# Side-chain requirements at an antibody interface with a stress-response A/B barrel protein

A surface that mixes exposed hydrocarbon with charged groups poses a chemical problem: a binder must cover the nonpolar patches without stripping water from polar atoms and leaving them unpaired. The helices and loops of this site, on a stress-response A/B barrel domain-containing protein from Bacillales, presented such a surface to an antibody Fv.

Target sequence: MKPTEATRHMRYEHMVFFKWKQNITRENESELVKELLCFKELIPGILDISAGHNITEEIDKIQGYTLGLRITFENQQALKGYAVHPVHQSFKEKIKGKYDNVLVMDYPIQN

Starting Fv: VH: QVQLVQSGAEVKKPGASVKVSCKAFGYISPTSAIHWVRQAPGQGLEWVGWILFIIGKPNYAQKFQGRVTMTRDTSISTAYMELSRLRSDDTAVYYCARMLRRPGSRFIWGQGTMVTVSS VL: DIQMTQSPSSVSASVGDRVTIACRASESVGDYLNWYQQRPGKAPQLLIYAADNLQSGVPSRFSGSGSGTDFTLTINSLQPEDFATYYCQQIFFEFATFGGGTKLEIK

Predicted complex (target, then binder):
């Protein structure tokens, strides 16, 4: 069953914040950013992607989260496909055991 | 508009190597991948692999692992596919392709390069 | 590895007929399924992208349907220029996989 026309083209933001264990260096994070940015070419339905180091001056609000990822998906089907995509899953396996926590927020982009 | 133009036809003997080029004209994103697909005479389409331009990292179909090498030269927007230890069943038209992302994901194809392997 | 199975492998039909071609994926590919037409001696030409979206310039007699693992290409009111081979292609994974093709012969 296909979604209605009104929801078929609704875009979604997928935001992820990483809280690493202390053995992850800034250089390690930079390499992860390069890999994350390649997702756009390897995983279908990504309209835009950004990733980078947390540079906020609000130091007391960092709470240990030093790397951010933002993906804009073309529709809900793209977001669902991403969740099970082998490229995404391979990245998750690569970082398994290297973080204390990961925050995830998915929300529809209202027009 | 992006147009992919490939090098000309090649005739090779078994055991030799062939290197096919694929030049992109127009804008191509630094993160773009160039795919390679072949088609033997009277047969279907077979994916060979891709290469990512920004990092030069290839990914090969298992069937071709160990015999194919994909490279690129970003200064001239050109990707290359080299296939070694050729055998007669490598005779095919070799296409390069790039992914167009909007609307929907789909390939933009080069014109194809005929590679004939015969003794 | 994902396998893409097309049926039938060939079909003969008359001008004006309705032809239906099936494509089955061994794993879900969502809506990331394309259909191509290939005339002898030519590169493949895109007909349908994202399962059911008609590529610009393609006649409206072509249509696609399906999602996940089961997909159909339909040609209504077959024309002489539709004599060709048709391929499905998944592009959900980072690699592409093509169906084996369906050769359409005009009676």
């Amino acid at each position: 069953m296909k979604p209605t026309e009104a929801t078929r083209h609704m875009r979604y933001e997928h935001m992820v914040f990483f809280k690493w264990k202390q053995n992850i260096t800034r250089e390690n994070e930079s390499e992860l950013v390069k890999e994350l940015l390649c997702f756009k070419e390897l995983i279908p339905g990504i309209l835009d992607i950004s990733a980078g180091h947390n540079i906020t001056e609000e130091i007391d609000k960092i709470q240990g989260y030093t790397l951010g990822l933002r993906i804009t998906f073309e529709n809900q089907q793209a977001l669902k496909g991403y969740a099970v995509h082998p490229v995404h899953q391979s990245f998750k396996e690569k970082i398994k055991g290297k973080y204390d926590n990961v925050l995830v927020m998915d929300y529809p982009i209202q027009n | 508009q992006v147009q992919l133009v490939q090098s000309g036809a090649e005739v090779k003997k078994p055991g030799a190597s062939v290197k096919v080029s694929c030049k992109a004209f127009g804008y191509i994103s630094p993160t773009s991948a160039i795919h390679w697909v072949r088609q033997a005479p009277g047969q279907g389409l077979e994916w060979v692999g891709w290469i990512l331009f920004i990092i030069g990292k290839p990914n090969y179909a298992q069937k071709f692992q160990g015999r194919v090498t994909m490279t690129r030269d970003t200064s001239i927007s050109t990707a290359y596919m080299e296939l070694s230890r050729l055998r007669s069943d490598d005779t095919a038209v070799y296409y390069c392709a790039r992914m167009l992302r909007r609307p929907g994901s789909r390939f933009i194809w080069g014109q194809g390069t005929m590679v004939t392997v015969s003794s | 590895d994902i396998q893409m199975t097309q049926s039938p492998s060939s079909v003969s039909a008359s001008v004006g007929d309705r032809v239906t071609i099936a494509c089955r994926a061994s794993e879900s590919v969502g809506d990331y399924l394309n259909w191509y037409q290939q005339r002898p001696g030519k590169a493949p030409q895109l007909l349908i992208y994202a399962a059911d979206n008609l590529q610009s310039g393609v006649p409206s007699r072509f249509s696609g349907s399906g999602s996940g693992t089961d997909f159909t290409l339909t040609i209504n009111s077959l024309q002489p220029e539709d004599f060709a081979t048709y391929y499905c292609q998944q592009i959900f994974f980072e690699f592409a996989t093509f169906g084996g093709g369906t050769k359409l012969e005009i009676k």

Binder residues carry the prefix H: or L: for the heavy or light chain, target residues carry none, and numbering is sequential along each chain. Every structure, and every gain, loss or unchanged result, was estimated by computation rather than measured. Each variant was made from the running best, initially the starting Fv.

## The CDR-H2 and CDR-L2 margins

With H:Ile54Leu, predicted binding held steady. The isoleucine in CDR-H2 had made no lasting contact, whereas leucine lay against Lys34 on a target helix. The aliphatic stem of lysine can accept such packing, but no clear benefit followed and isoleucine was kept.

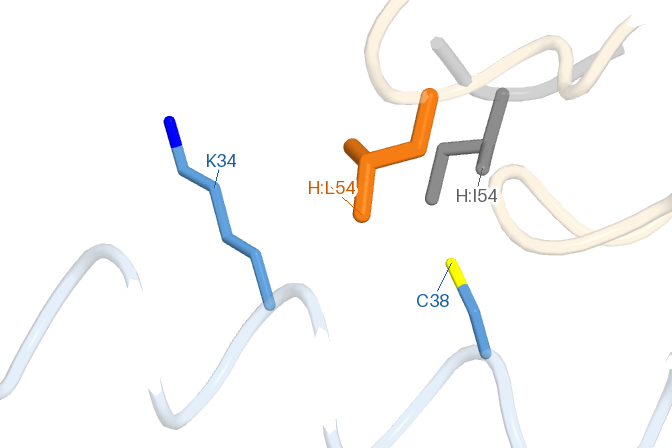
H:Ile54Leu beside Lys34 and Cys38, with the old side chain in gray, the new one in orange and target residues in blue. Only one of the repeated predictions is pictured each time, with dashes for its possible hydrogen bonds; the text counts only contacts that most of the models share.

Judged against the running best, the modelled hold of the L:Asp52Asn variant was neither firmer nor looser. The neutral amide gave up the CDR-L2 salt bridges to Lys2 and Arg8, suggesting that these contributed little, as is common for ion pairs exposed to water. Aspartate stayed.

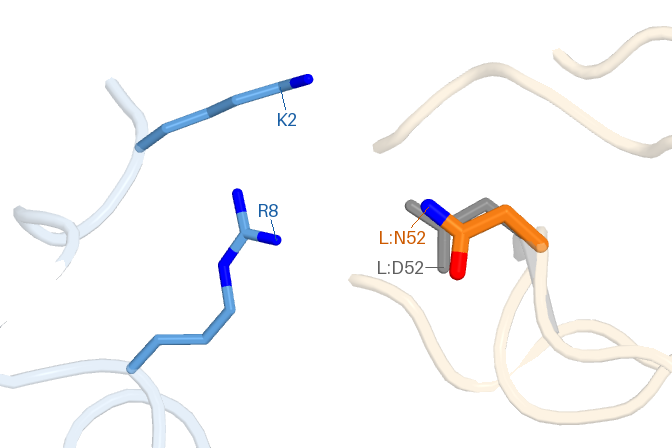
L:Asp52Asn with target residues Lys2 and Arg8.

The affinity estimate for H:Ala33Asn/L:Asp52Trp showed no real departure from the running best. The alanine in CDR-H1 had hydrogen-bonded to Glu41 through its own backbone, whereas asparagine bonded to the backbone of Glu41. Tryptophan replaced the salt bridges to Lys2 and Arg8 with packing, and H:Arg98 gained a salt bridge to Glu41. These exchanges may have been neutral or may have cancelled, and neither substitution was retained.

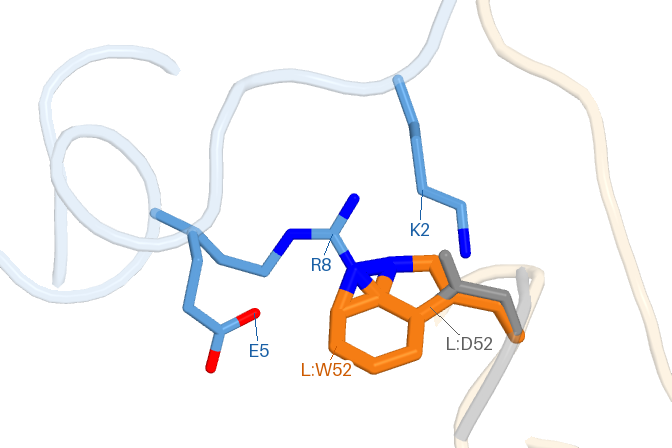
L:Asp52Trp with target residues Lys2, Glu5 and Arg8.

## CDR-H3 and the light-chain contact surface

When H:Pro103Glu was introduced, binding was predicted to improve. Proline had made no persistent contact, but the glutamate backbone hydrogen-bonded to Glu74. Nearby, H:Arg101 exchanged its bond to the Lys40 backbone for bonds to the backbones of Leu42 and Gly45, and settled against Pro44. Because proline lacks an amide hydrogen and restricts the chain, its removal probably mattered more than the added charge. This variant became the running best.

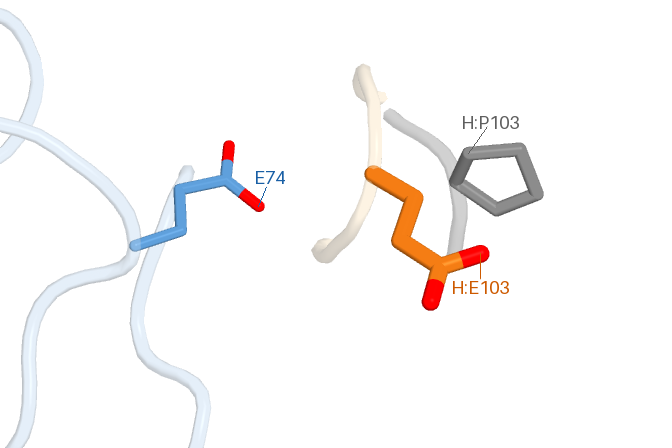
H:Pro103Glu with target residue Glu74.

Under L:Gly30Tyr/L:Glu94Asp, computed affinity moved upward. Glycine in CDR-L1 had only grazed Gln77, whereas tyrosine covered Gln77 and Gly81, where the absence of a side chain lets a ring approach the helix closely. In CDR-L3, aspartate kept the contacts that glutamate had made with Leu42 and Val87. Both substitutions were carried forward, although this comparison could not divide the credit.

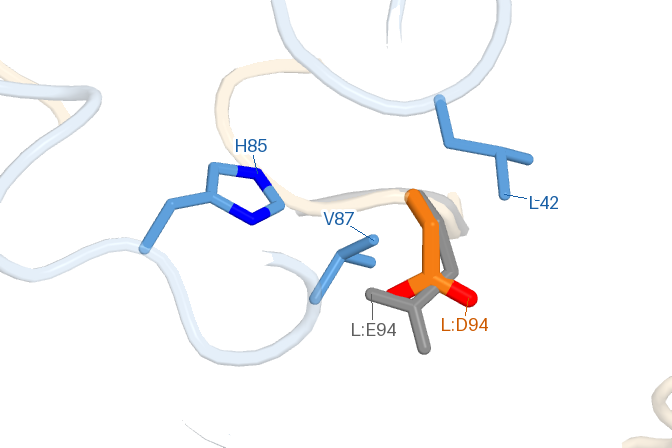
L:Glu94Asp with target residues Leu42, His85 and Val87.

With H:Trp50Tyr/L:Phe92His, predicted binding weakened sharply. Tyrosine still met Leu42, and histidine kept the Gly81 contact and the backbone hydrogen bond to His85, but the packing of phenylalanine against Pro44 and His85 disappeared. CDR-H3 also lost its bonds to Gly45 and Glu74. Smaller or more polar rings may have covered this surface less well, though neither substitution was tested alone. Both were discarded.

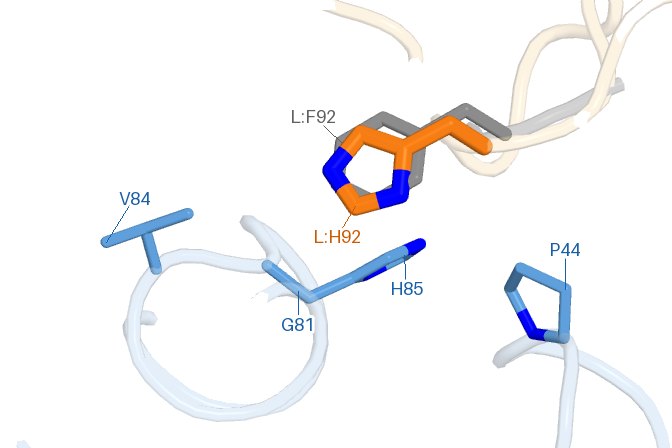
L:Phe92His with target residues Pro44, Gly81, Val84 and His85.

Relative to the running best, the L:Tyr30Gly variant had a looser modelled hold. Removing the ring uncovered Gly81 and left only a glancing contact with Gln77, while CDR-H3 lost hydrogen bonds to Leu42, Gly45 and Glu74. Since L:Asp94 remained in place, this reversion isolated a contribution from the tyrosine, perhaps including support for contacts elsewhere. Tyrosine was kept.

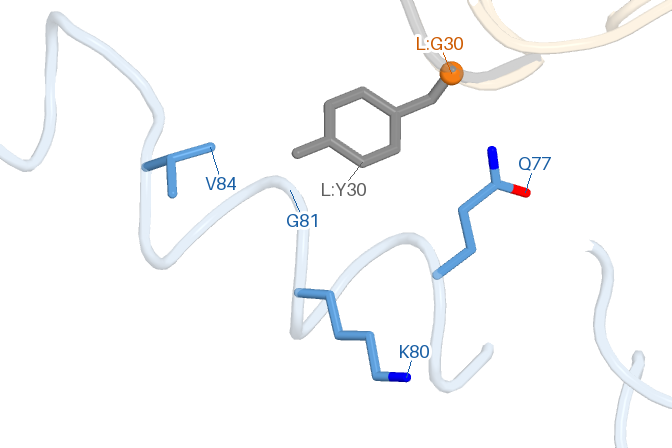
L:Tyr30Gly with target residues Gln77, Lys80, Gly81 and Val84.

For H:Glu103Asp, the affinity estimate was an improvement over the running best. The backbone hydrogen bond to Glu74 persisted, and the shorter side chain placed its negative charge close to that same acidic residue. Such proximity is ordinarily unfavorable, so the contacts did not explain the gain. Aspartate was carried forward.

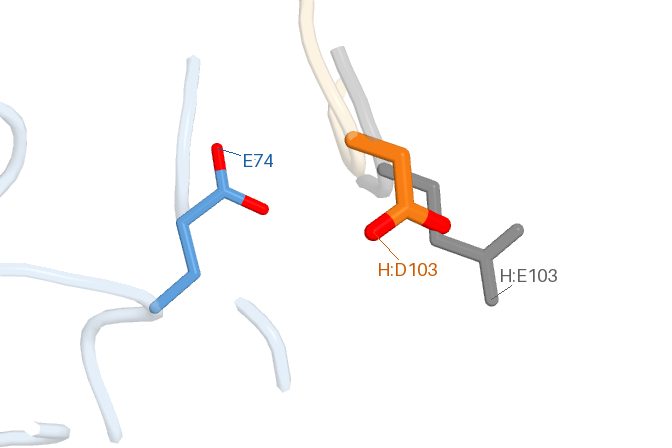
H:Glu103Asp with target residue Glu74.

When L:Asp31Trp was introduced, binding was predicted to weaken greatly. Aspartate had rested against Gln77 and bonded to it through the CDR-L1 backbone. Tryptophan reached Lys2, Pro3, Asn75 and Gln77, but the hydrogen bond vanished, as did the packing of L:Tyr30 against Gln77. The bulky indole apparently disturbed a local fit worth more than its new contacts, and it was not adopted.

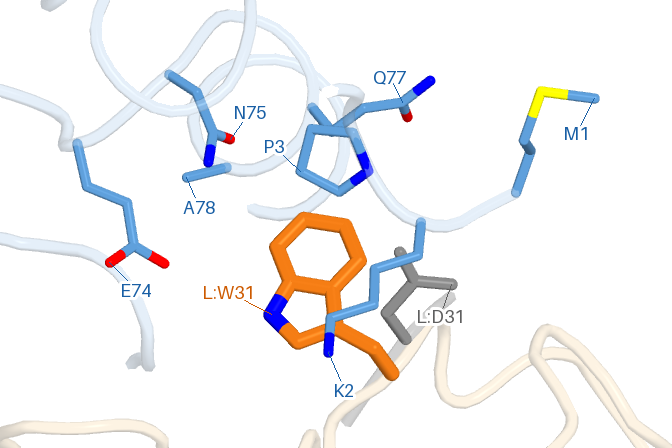
L:Asp31Trp with target residues Met1, Lys2, Pro3, Glu74, Asn75, Gln77 and Ala78.

## Along the helix from Lys34 to Leu42

Under H:Ile54Leu/L:Ile91Ala, computed affinity rose. Leucine lay against Lys34 and Cys38, where isoleucine had by now just brushed Cys38. In CDR-L3, alanine lightly touched Pro44 in place of a residue with no stable contact. H:Ser32 and the H:Ala33 backbone gained hydrogen bonds to Glu41, and H:Ile55 met Lys34. Because H:Ile54Leu alone had been neutral earlier, the gain could have reflected the alanine, the combination or the changed background. The pair entered the running best.

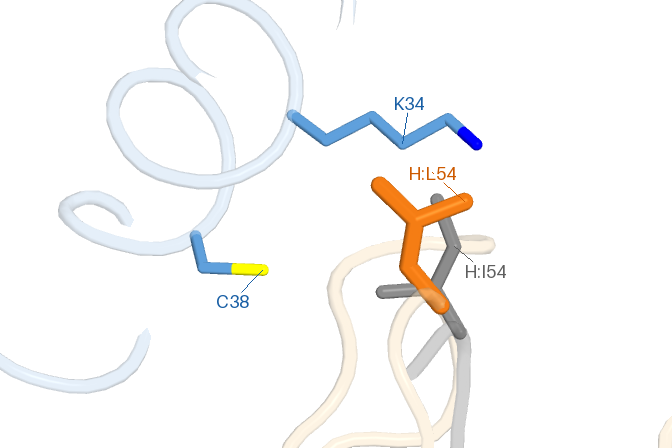
H:Ile54Leu with target residues Lys34 and Cys38.

With H:Leu52Phe, predicted binding weakened. Phenylalanine contacted Cys38 and Leu42 as leucine had, but H:Leu54 lost Cys38 and H:Ser32 lost its bond to Glu41. The larger, rigid ring thus found no new partner and may have displaced its neighbors from the helix. Leucine remained.

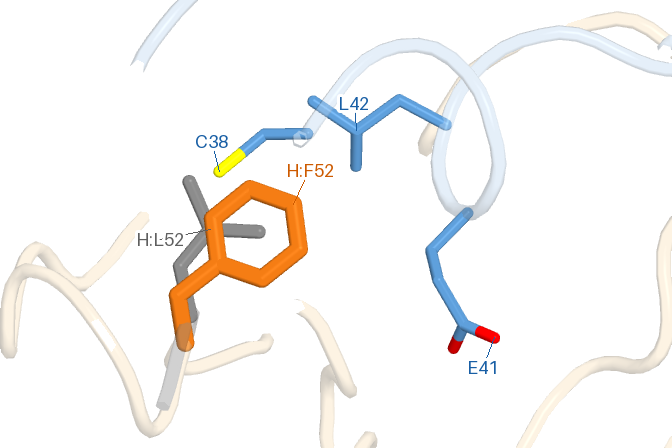
H:Leu52Phe with target residues Cys38, Glu41 and Leu42.

Compared with the running best, the modelled hold of the L:Asp94Val variant was looser. Aspartate had touched both Leu42 and Val87, whereas valine reached only Leu42. The CDR-H1 bonds to Glu41 and the contact of H:Leu52 with Cys38 also lapsed. Nonpolar neighbors did not guarantee that a nonpolar residue would fit, possibly because the β-branched shape of valine suited the loop poorly. Aspartate was retained.

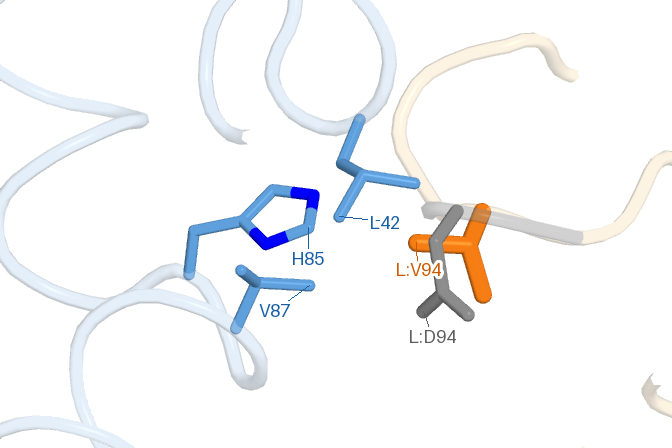
L:Asp94Val with target residues Leu42, His85 and Val87.

## Around Glu41, Leu47 and Glu74

The affinity estimate for H:Asp103Tyr stayed about level with the running best. Tyrosine preserved the backbone bond to Glu74 and added packing against Leu47 and Glu74, perhaps offset by the loss of hydrogen bonds from H:Ser32 and H:Arg101 to Glu41. Tolerance of so different a side chain was consistent with a largely backbone role at this position. The running best kept aspartate.

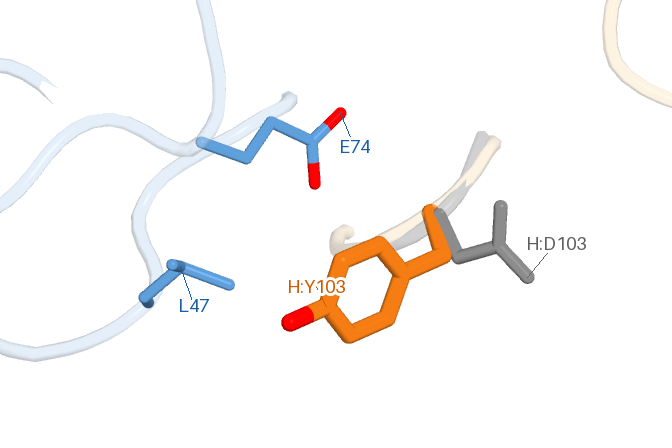
H:Asp103Tyr with target residues Leu47 and Glu74.

When H:Arg98Pro/L:Phe93Ser was introduced, binding was predicted to fall steeply. Arginine had lain against Glu41 and formed a salt bridge with it, and proline replaced neither interaction. Serine barely reached His85 and gave up the packing of phenylalanine against Pro86. A new salt bridge between H:Arg102 and Glu74 did not compensate. Lost charge pairing, lost aromatic cover or both could have been responsible, and the variant was set aside.

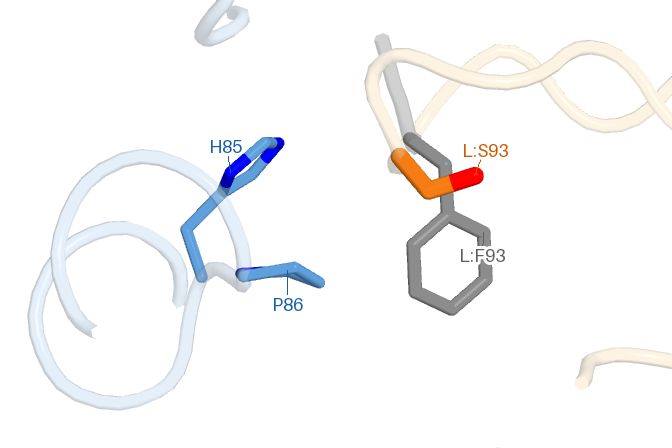
L:Phe93Ser with target residues His85 and Pro86.

Under H:Arg102Asn, computed affinity moved downward. Asparagine still touched Leu47 on a target strand, but the flanking backbone bonds, from H:Arg101 to Gly45 and from H:Asp103 to Glu74, were lost. Arginine, which was kept, may therefore have helped to hold CDR-H3 in register with the target.

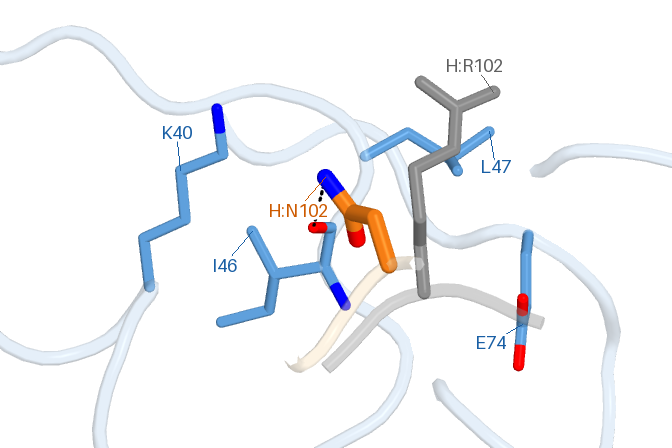
H:Arg102Asn with target residues Lys40, Ile46, Leu47 and Glu74.

With H:Ala33Pro/H:Asp103Ser, predicted binding weakened. Proline pressed against Glu41 and Leu42 but, having no amide hydrogen, could not donate the backbone bond that alanine had made to Glu41. Serine maintained the backbone bond to Glu74, while H:Leu54 and H:Arg101 lost contacts along the helix. These changes pointed toward proline as the cause without excluding serine, and neither was adopted.

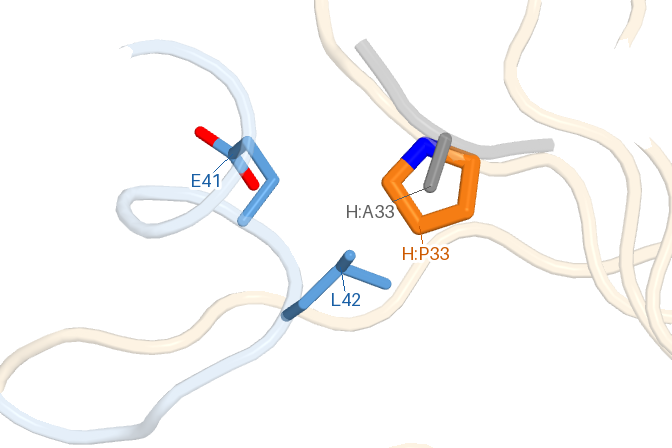
H:Ala33Pro with target residues Glu41 and Leu42.

## The interface as a whole

The overall best design carried H:Ile54Leu/H:Pro103Asp/L:Gly30Tyr/L:Ile91Ala/L:Glu94Asp. It ranked far above the starting Fv in predicted binding, and its interface was modelled with confidence.

Final Fv: VH: QVQLVQSGAEVKKPGASVKVSCKAFGYISPTSAIHWVRQAPGQGLEWVGWILFLIGKPNYAQKFQGRVTMTRDTSISTAYMELSRLRSDDTAVYYCARMLRRDGSRFIWGQGTMVTVSS VL: DIQMTQSPSSVSASVGDRVTIACRASESVYDYLNWYQQRPGKAPQLLIYAADNLQSGVPSRFSGSGSGTDFTLTINSLQPEDFATYYCQQAFFDFATFGGGTKLEIK

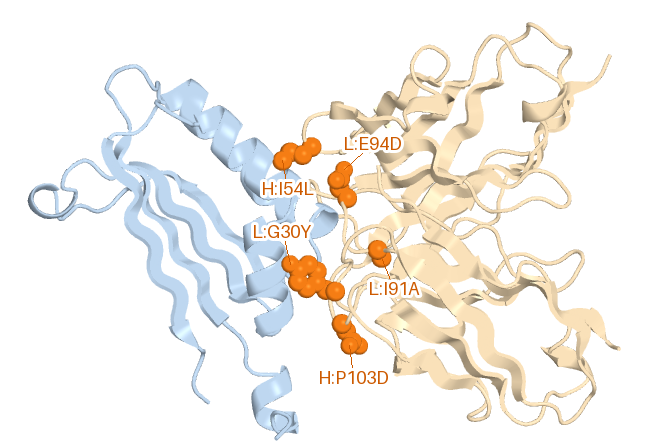
The final complex, with the target in pale blue, the binder in pale orange and side chains that differ from the start as orange spheres.

The predictions favored aromatic cover from Gln77 to Pro86, with L:Tyr30 over Gln77, Gly81 and Val84, L:Phe92 against Pro44, Gly81 and His85, and L:Phe93 on Pro86. On the other helix, they favored nonpolar packing by H:Trp50, H:Leu52 and H:Leu54, with Glu41 paired to H:Arg98 and to hydrogen-bond donors at H:Ser32 and H:Ala33. Single substitutions supported L:Tyr30 and H:Leu52, whereas the case for H:Trp50, H:Ala33, H:Arg98 and both phenylalanines rested on paired changes.

In CDR-H3, the favored arrangement had H:Arg101 along the target backbone from Glu41 to Gly45, arginine at H:102 against Leu47, and an available backbone amide at H:103 facing Glu74, where aspartate and tyrosine served about equally. Aspartate was also favored at L:31 and L:94, while the charge at L:52 appeared dispensable. The predictions argued against proline at H:103 and possibly H:33, tryptophan at L:31, phenylalanine at H:52 and valine at L:94. At those last three positions, greater bulk or hydrophobicity came at the expense of existing hydrogen bonds and neighboring packing.